Replacements in a Nanobody Facing a YbjN Domain-Containing Protein

Target, a YbjN domain-containing protein from Rhodobacterales (possibly one domain of it): MFLKWSLLALLVSAPAFAQEMTPKAEYSPQMVALEAALDRQGTVDRGWRAHGEPVLYGALSAVTHIVHYRAYFEDCAAQTDCQRVDFLAKYDAASYTKDPDRLELFMAEHPGARVAYHVSEPVMIVQMSASLDPALSKKDIRQIVTSWSALLYDVNNDLYLPNITSN
Binder, the starting nanobody and first reference: EVQLVESGGGLVQAGGSLRLSCAASGRTDRIRYMGWFRQAPGKERTFVARIYWDIDLTYYADSVKGRFTISRDNAKNTVYLQMNSLKPEDTAIYYCAARDFGRGEPNGYYWGQGTQVTVSS

A model of the two together, with the target as the first chain:
Amino acid sequence: MFLKWSLLALLVSAPAFAQEMTPKAEYSPQMVALEAALDRQGTVDRGWRAHGEPVLYGALSAVTHIVHYRAYFEDCAAQTDCQRVDFLAKYDAASYTKDPDRLELFMAEHPGARVAYHVSEPVMIVQMSASLDPALSKKDIRQIVTSWSALLYDVNNDLYLPNITSN
Amino acid sequence: EVQLVESGGGLVQAGGSLRLSCAASGRTDRIRYMGWFRQAPGKERTFVARIYWDIDLTYYADSVKGRFTISRDNAKNTVYLQMNSLKPEDTAIYYCAARDFGRGEPNGYYWGQGTQVTVSS
Repeated sequence: MFLKWSLLALLVSAPAFAQEMTPKAEYSPQMVALEAALDRQGTVDRGWRAHGEPVLYGALSAVTHIVHYRAYFEDCAAQTDCQRVDFLAKYDAASYTKDPDRLELFMAEHPGARVAYHVSEPVMIVQMSASLDPALSKKDIRQIVTSWSALLYDVNNDLYLPNITSN
Repeated sequence: EVQLVESGGGLVQAGGSLRLSCAASGRTDRIRYMGWFRQAPGKERTFVARIYWDIDLTYYADSVKGRFTISRDNAKNTVYLQMNSLKPEDTAIYYCAARDFGRGEPNGYYWGQGTQVTVSS
């Protein structure tokens, strides 16, 4: 799977100095702790957006599915001191409820989570944001990962069409 | 199946405290999380708090953060809701709810009968 030094990535041509404008950000202690916690729960690989902002590509088991997600680091001072993380996972729309009342109840029961259908792609998008304030301990950071993992599990437990029951 | 019995409701003055309890019985080995919902007169049932059974995770509605604390005693199959700094807006019937693991099986909430909490000004 993807790693910056995949066999295919090693075959890229030597680009002009324009590619050196995509800096490799050094992770803050909170970002390192987040990555380590995610790696203990599944797989995670580092990546970078076009303007050098860091992102993690991850995968977790949730009920009977492997859920792929991205963790976008945000509010970055000099692209290295990021104070927020935005998690995003995409689910196949055909397998999940489109009932807006059920989605609203789910989100009310998961404060800080957003679940919505993409306007043009056949996907349901699940998002969660969390602070990476420098005052947070390693335990606080592990709790963020626990929350994300539980949310992904609960999406499959509560919104997956074969599992839906009346309240 | 799981049966849930709430207790601890009552009448209290604003600024006061109450502690609700919910005892679970029956097939409690499959509980994923338990929690509290409330329903004010003429309103829809709304989320209050949730505690996961086997992991260290709790959630609170914004309106109760910092005032309410959910906790559990797995040995007694019981969850608690400590409600401090109560306001008249907290007046409602409080329902205990439980959700089981839904791996390959239908799932839904099991509900208690509800317990009345009335906060007078």

Residues are numbered sequentially along each chain. No binding measurement stands behind anything here; structures and outcomes alike are computed.

The site on the target is mostly helical. It offers acidic side chains (E109, D154, D158), one basic one (R102), small or greasy ones (L105, A108, A150), polar ones (Q143, T146, S147, N157) and the aromatic Y153. Loops beside the helices add H110, P111, Y160 and P162. In the starting model, the binder's R32 pairs with the target's D154, R50 with E109 and D154, and R99 with D158. The binder's F37, F47, Y52, L57 and Y59 supply packing. Each trial below is compared with the reference, meaning the best design so far.

Trial 1. Will the target be bound less tightly after R50N and P106N?

Prediction: Yes, far less tightly. The reference stays. In CDR2, R50 forms salt bridges with the target's E109 and D154, hydrogen-bonds to H110 and the backbone of E109, and packs against both residues. P106, in CDR3, only grazes T165. The variant yields no trustworthy placement, so its new contacts cannot be read. A likely reason is that asparagine, shorter and uncharged, cannot replace arginine's salt bridges, though the two replacements are not separated.

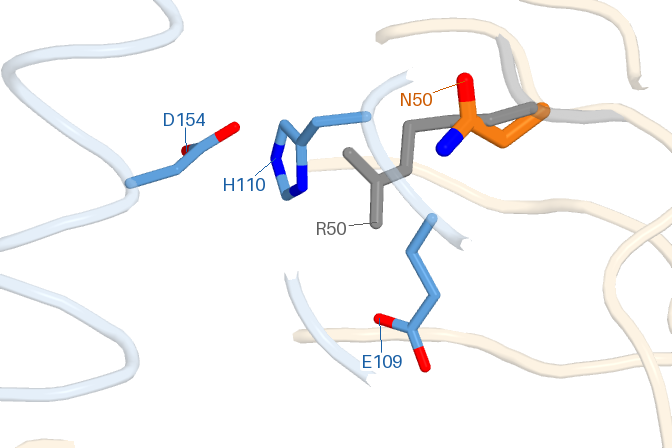
R50N, with the variant laid onto the earlier design's pose: old side chain gray, new one orange, and the target's E109, H110 and D154 blue. Throughout, dashed lines are the polar contacts of just the one model drawn; a bond that most other predictions lack is treated as absent in the text.

Trial 2. Are F101N and P106N, both in CDR3, bad news for binding?

Prediction: No, good news; binding is expected to rise. Both are carried forward. F101 packs on the target's Y153, while N101 makes only light contact with N157; N106 has no steady partner. The gains lie elsewhere: the binder's R32 now packs on N157 and adds a salt bridge with D158, and Y33 hydrogen-bonds to E109, while R50 loses its salt bridge with E109. The extra charge pairing at R32 may contribute, but neither replacement can be credited alone.

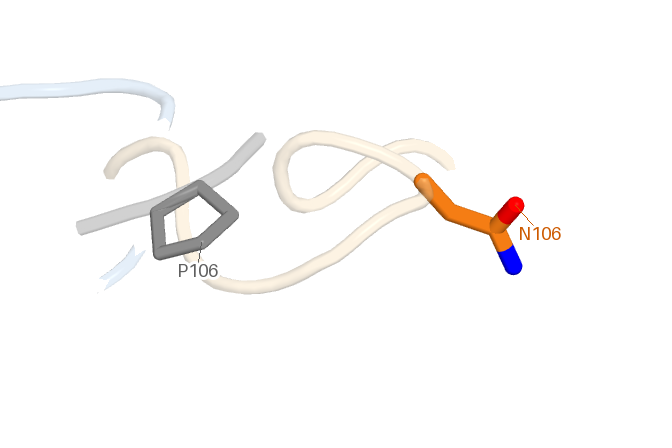
P106N, with the old binder laid onto the new pose; no target residue lies close enough to be drawn.

Trial 3. Suppose R30S and R50N are introduced. What happens to binding?

Prediction: Binding decreases greatly. The reference stays. R30, in CDR1, has no steady contact to lose. R50 still hydrogen-bonds to the target's H110 and the backbone of E109, and packs on both. With the variant, the model finds no dependable pose. The loss of a positive charge next to acidic E109 is a plausible cause, and R50 is the more suspect position because R30 was idle.

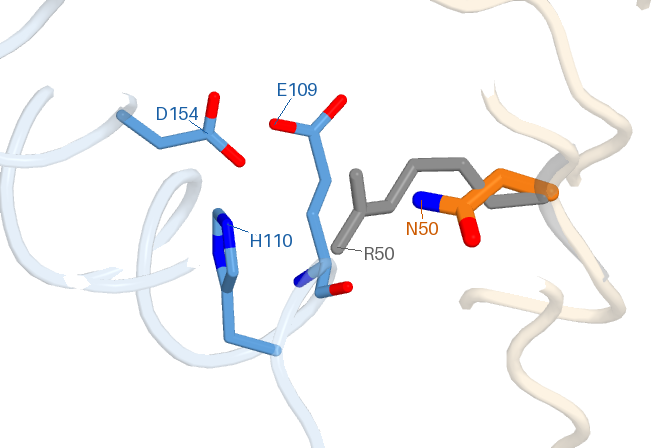
R50N, with the variant laid onto the earlier design's pose, beside the target's E109, H110 and D154.

Trial 4. Determine whether the R32Y, D56R and L57T variant retains, exceeds or falls short of the binding of the reference.

Prediction: It falls far short. The reference stays. R32, in CDR1, holds salt bridges with the target's D154 and D158 and packs on N157. In CDR2, D56 makes a backbone hydrogen bond to Q143 and L57 packs on S147. No reliable arrangement emerges for the variant. Tyrosine is neutral and cannot form R32's salt bridges, which may explain part of the fall; the three changes cannot be told apart.

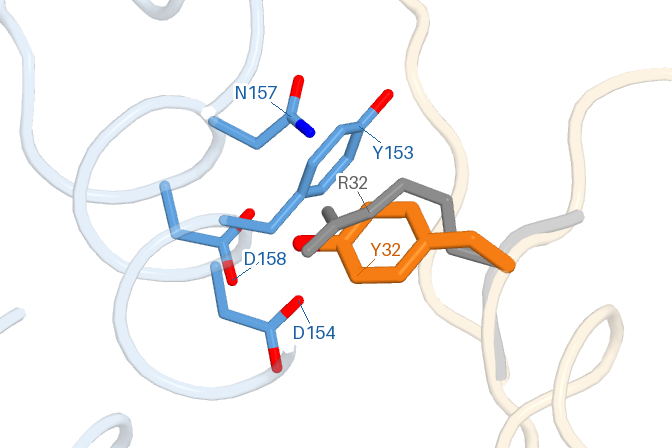
R32Y, with the variant laid onto the earlier design's pose, beside the target's Y153, D154, N157 and D158.

Trial 5. Will the target be bound less tightly after R50N and E105Y?

Prediction: Yes, far less tightly. The reference stays. E105, in CDR3, has no steady contact, whereas R50 has its hydrogen bonds and packing at the target's E109 and H110. Once more the modelled complex cannot be trusted. The shared feature with trials 1 and 3 is R50N, so the missing arginine charge is the likelier cause, although E105Y is not cleared.

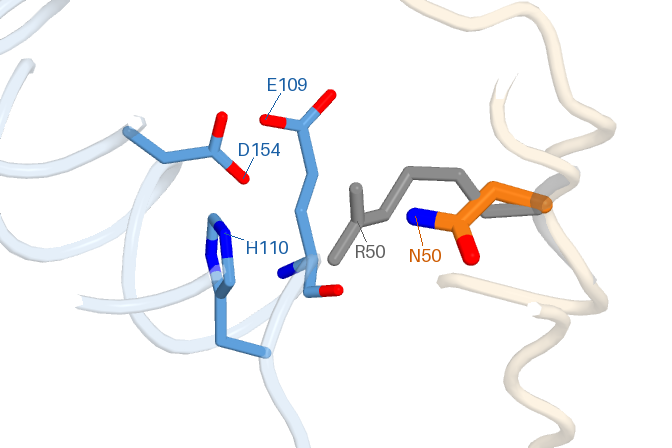
R50N, with the variant laid onto the earlier design's pose, beside the target's E109, H110 and D154.

Trial 6. Are Y33H, R103H and Y109L bad news for binding?

Prediction: No, good news; binding is expected to rise. All three are carried forward. Y33 and Y109 each hydrogen-bond to the target's E109 and pack on it, with Y109 also packing on L105. Their successors, H33 and L109, make only glancing contact there. R103 brushes N163, and H103 has no steady contact. Elsewhere, the binder's R99 gains packing on E109 and is no longer crowded against the target's like-charged R102. That eased repulsion may help; the replaced side chains' own contacts do not explain the gain.

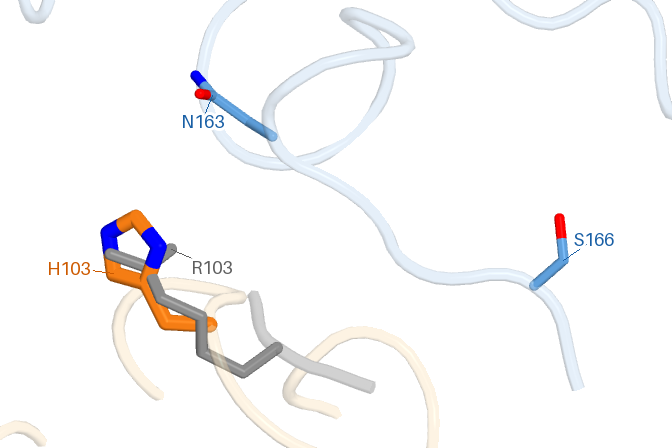
R103H in CDR3, beside the target's N163 and S166.

Trial 7. Suppose R32N and G104E are introduced. What happens to binding?

Prediction: Binding decreases greatly. The reference stays. R32 has salt bridges with the target's D154 and D158 and packs on N157; G104, in CDR3, merely skims T165. The variant gives no believable pose. Asparagine keeps polarity but not charge, so losing both salt bridges is a reasonable explanation, with G104E's share unknown.

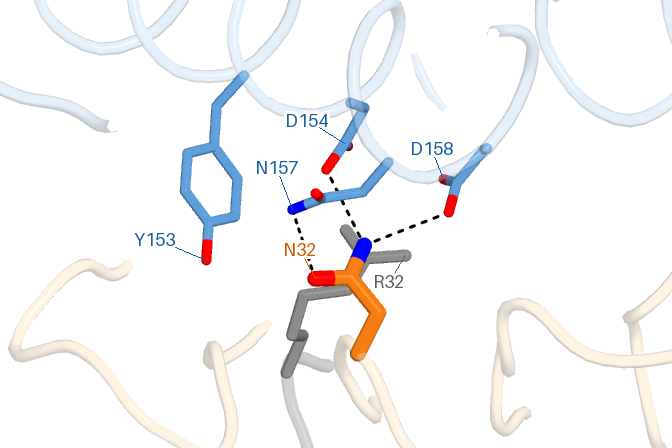
R32N in CDR1, beside the target's Y153, D154, N157 and D158.

Trial 8. Determine whether the R50P and Y59A variant retains, exceeds or falls short of the binding of the reference.

Prediction: It falls far short. The reference stays. R50 now has a salt bridge with the target's D154 besides its contacts at E109 and H110, and Y59, also in CDR2, packs on P111. No convincing placement is found for the variant. Proline has no charge and alanine has little surface, so both sets of contacts would probably suffer; the trial does not divide the blame.

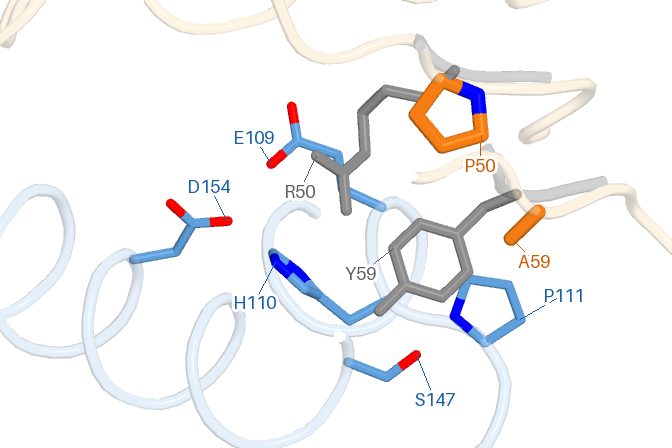
R50P and Y59A, with the variant laid onto the earlier design's pose, beside the target's E109, H110, P111, S147 and D154.

Trial 9. Will the target be bound less tightly after L57Y and N101A?

Prediction: Yes, far less tightly. The reference stays. L57 packs on the target's T146 and S147, while N101 only lightly meets N157. The variant's position is too uncertain to show what Y57 or A101 does. These modest contacts do not explain so large a fall, and neither replacement can be singled out.

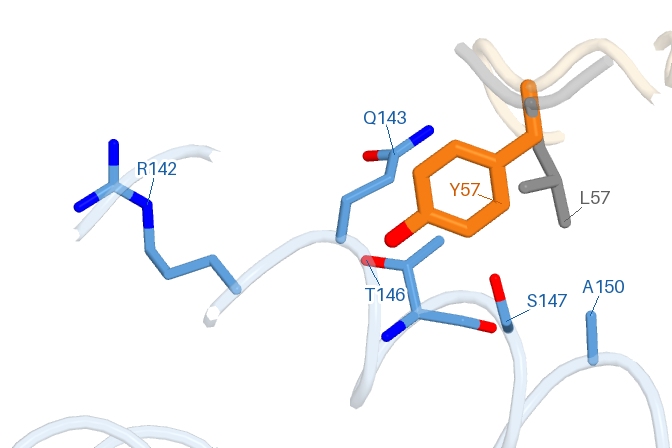
L57Y, with the variant laid onto the earlier design's pose, beside the target's R142, Q143, T146, S147 and A150.

Trial 10. Are L57V, R99V and N106R bad news for binding?

Prediction: Yes, binding is expected to suffer greatly. The reference stays. R99, in CDR3, packs on the target's E109 and D158 and forms salt bridges with both. L57 packs on T146 and S147, and N106 has no steady contact. No firm pose results. Valine cannot pair with two acids, which makes R99V a natural suspect, but not a proven one among three changes.

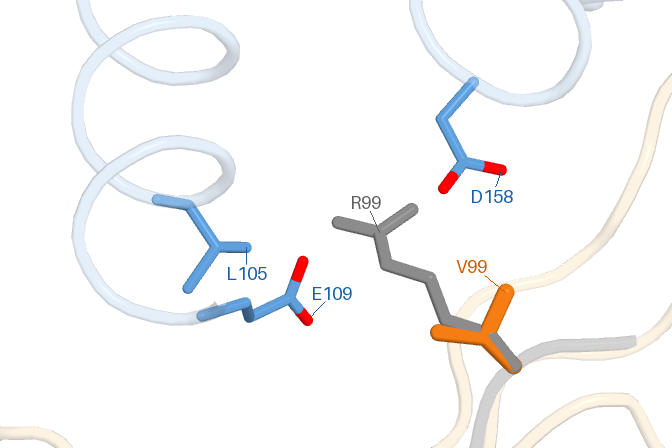
R99V, with the variant laid onto the earlier design's pose, beside the target's L105, E109 and D158.

Trial 11. Suppose D56E and L57Y are introduced. What happens to binding?

Prediction: Binding decreases plainly. The reference stays. D56's backbone hydrogen bond to the target's Q143 disappears, and E56 finds no steady contact. Y57 does well locally: it packs on T146, S147 and A150 and hydrogen-bonds to S147. Meanwhile the binder's F37 stops packing on L105, F47 on A108 and R50 on E109. Perhaps the larger tyrosine is accommodated at the expense of these other contacts; the pairing leaves this open.

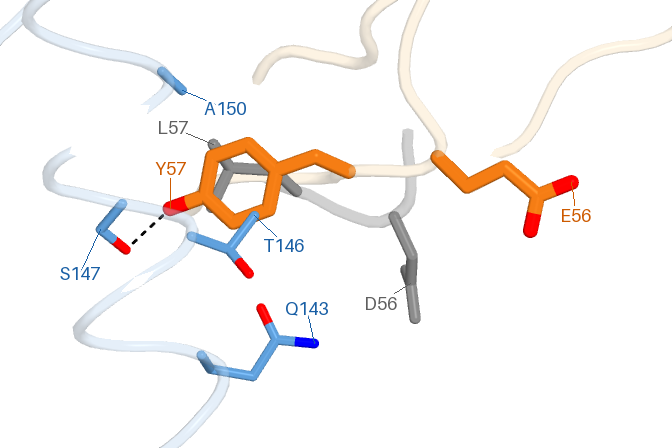
L57Y and D56E in CDR2, beside the target's Q143, T146, S147 and A150.

Trial 12. Determine whether the Y59W and G102Y variant retains, exceeds or falls short of the binding of the reference.

Prediction: It roughly retains it. The reference stays, so neither replacement is carried forward. Y59 packs on the target's P111, and W59 extends this to H110 and S147. G102, in CDR3, lightly touches N157, N163 and I164, while Y102 packs on N157. The larger aromatic surfaces add contacts without a predicted gain, and the contacts do not show why.

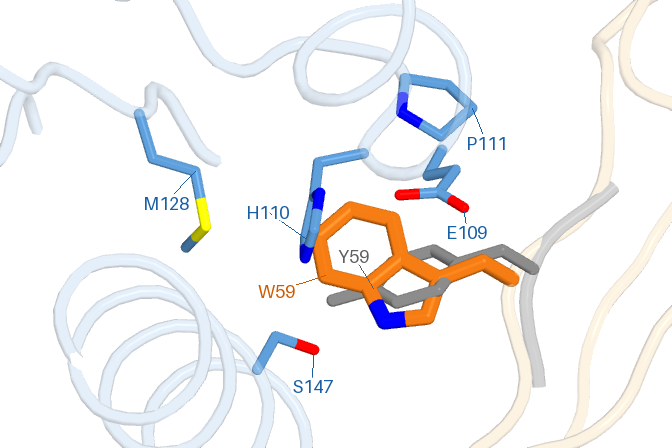
Y59W in CDR2, beside the target's E109, H110, P111, M128 and S147.

Trial 13. Will the target be bound less tightly after D100L and H103F?

Prediction: No, more tightly. Both are carried forward. H103 has no steady contact, whereas F103 packs on the target's N157, Y160 and P162. Position 100 grazes N157 before and after. The binder's R32 and the backbone of G102 each gain a hydrogen bond to N157, while R99 gives up its packing on E109. An aromatic, nonpolar side chain suits Y160 and P162, a probable part of the gain, though D100L came with it.

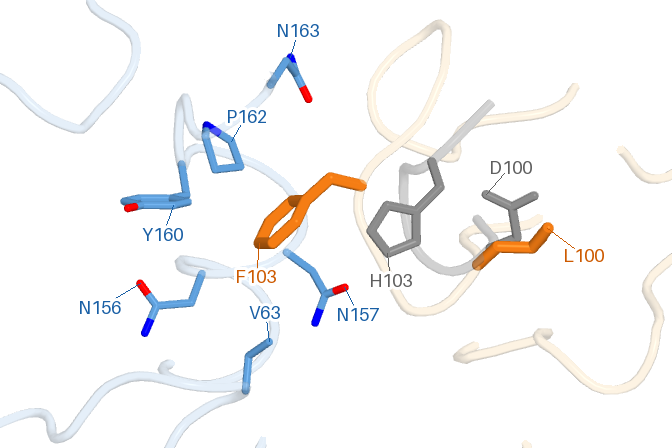
H103F and D100L in CDR3, beside the target's V63, N156, N157, Y160, P162 and N163.

Trial 14. Are R32Y and Y59R bad news for binding?

Prediction: Yes, binding is expected to suffer greatly. The reference stays. R32 packs on the target's Y153 and N157, hydrogen-bonds to N157 and has salt bridges with D154 and D158; Y59 packs on P111. The variant cannot be placed with confidence. Tyrosine's lack of charge would cost R32's salt bridges, a likely factor, but Y59R may also contribute.

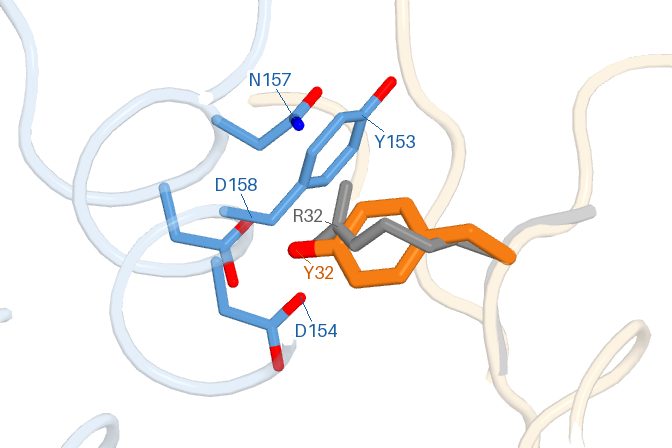
R32Y, with the variant laid onto the earlier design's pose, beside the target's Y153, D154, N157 and D158.

Trial 15. Suppose D56S, R99H and N107M are introduced. What happens to binding?

Prediction: Binding decreases greatly. The reference stays. R99 forms salt bridges with the target's E109 and D158, N107 in CDR3 hydrogen-bonds to R102 and packs on it, and D56's backbone hydrogen-bonds to Q143. The model offers no secure pose. Histidine is shorter and less reliably charged than arginine, which could weaken the pairing with the acids; the other two changes remain possible causes.

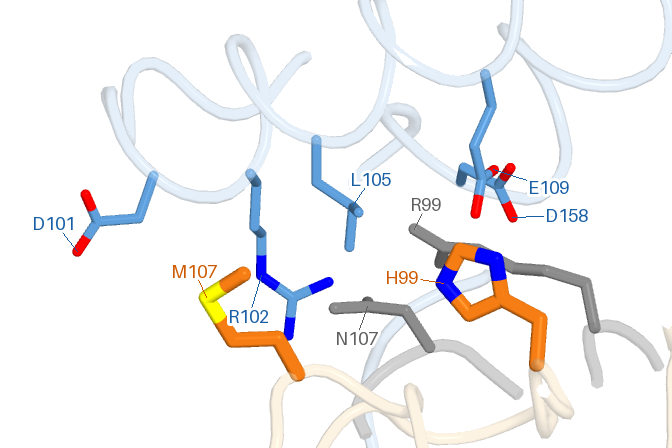
R99H and N107M in CDR3, beside the target's D101, R102, L105, E109 and D158.

Trial 16. Determine whether the Y52H and G102Y variant retains, exceeds or falls short of the binding of the reference.

Prediction: It falls far short. The reference stays. Y52, in CDR2, packs on the target's A150 and D154 and hydrogen-bonds to D154; G102's backbone hydrogen-bonds to N157. No sound pose is obtained. Histidine is smaller than tyrosine and may fill this spot less well. G102Y was level in trial 12, but with a different partner and an earlier reference, so it is not excluded.

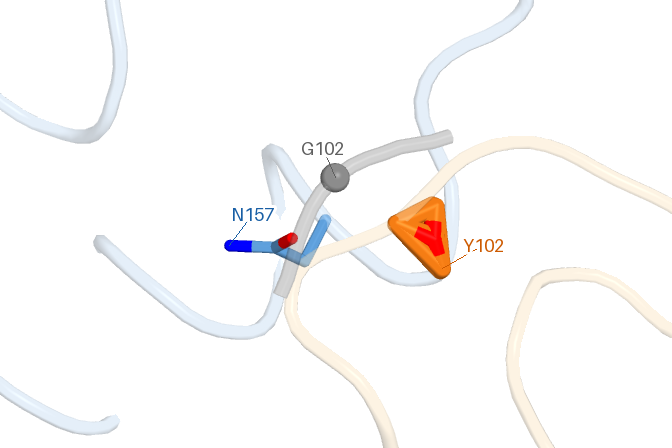
G102Y, with the variant laid onto the earlier design's pose, beside the target's N157.

The best design overall is therefore the one from trial 13, which carries Y33H, D100L, F101N, R103F, P106N and Y109L relative to the start and is predicted to bind far better than it.

Final binder: EVQLVESGGGLVQAGGSLRLSCAASGRTDRIRHMGWFRQAPGKERTFVARIYWDIDLTYYADSVKGRFTISRDNAKNTVYLQMNSLKPEDTAIYYCAARLNGFGENNGLYWGQGTQVTVSS

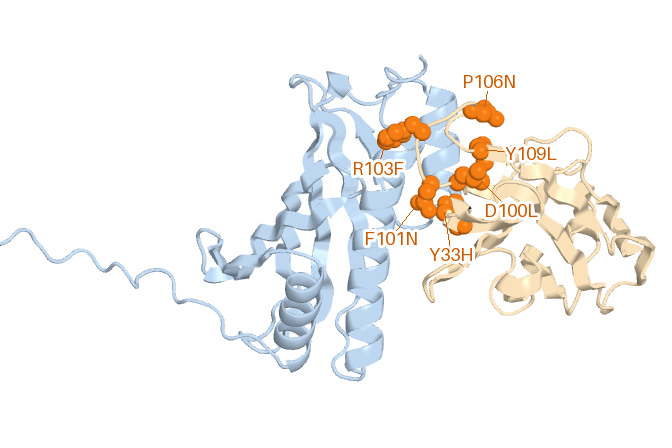
The whole final complex, target pale blue and binder pale orange, with the side chains that differ from the start as orange spheres.

What does this target want from a binder? The predictions favor arginines facing its acids: R50 near E109, H110 and D154, R32 near D154 and D158, and R99 near E109 and D158. Every trial that replaced one of them, whether with asparagine, proline or tyrosine, or with valine or histidine, fell far behind. Companion changes were always present, so the pattern is strong but not isolated.

Around these charges, the models favor keeping Y52 by A150 and D154, a leucine at 57 by T146 and S147, and N107 by R102. Position 59 packs on P111, where tryptophan in place of tyrosine was level, while alanine and arginine appeared only in failing combinations. D56 reaches Q143 through its backbone, so what its side chain contributes is unclear, yet no variant there improved. At position 103, an aromatic phenylalanine looks well matched to Y160 and P162.

The predictions advise against giving up positive charge beside E109, D154 and D158, and against judging a replacement by its local contacts alone: Y57 and W59 both gained contacts without improving the design, while H33, N101 and L109 lost contacts within designs that advanced.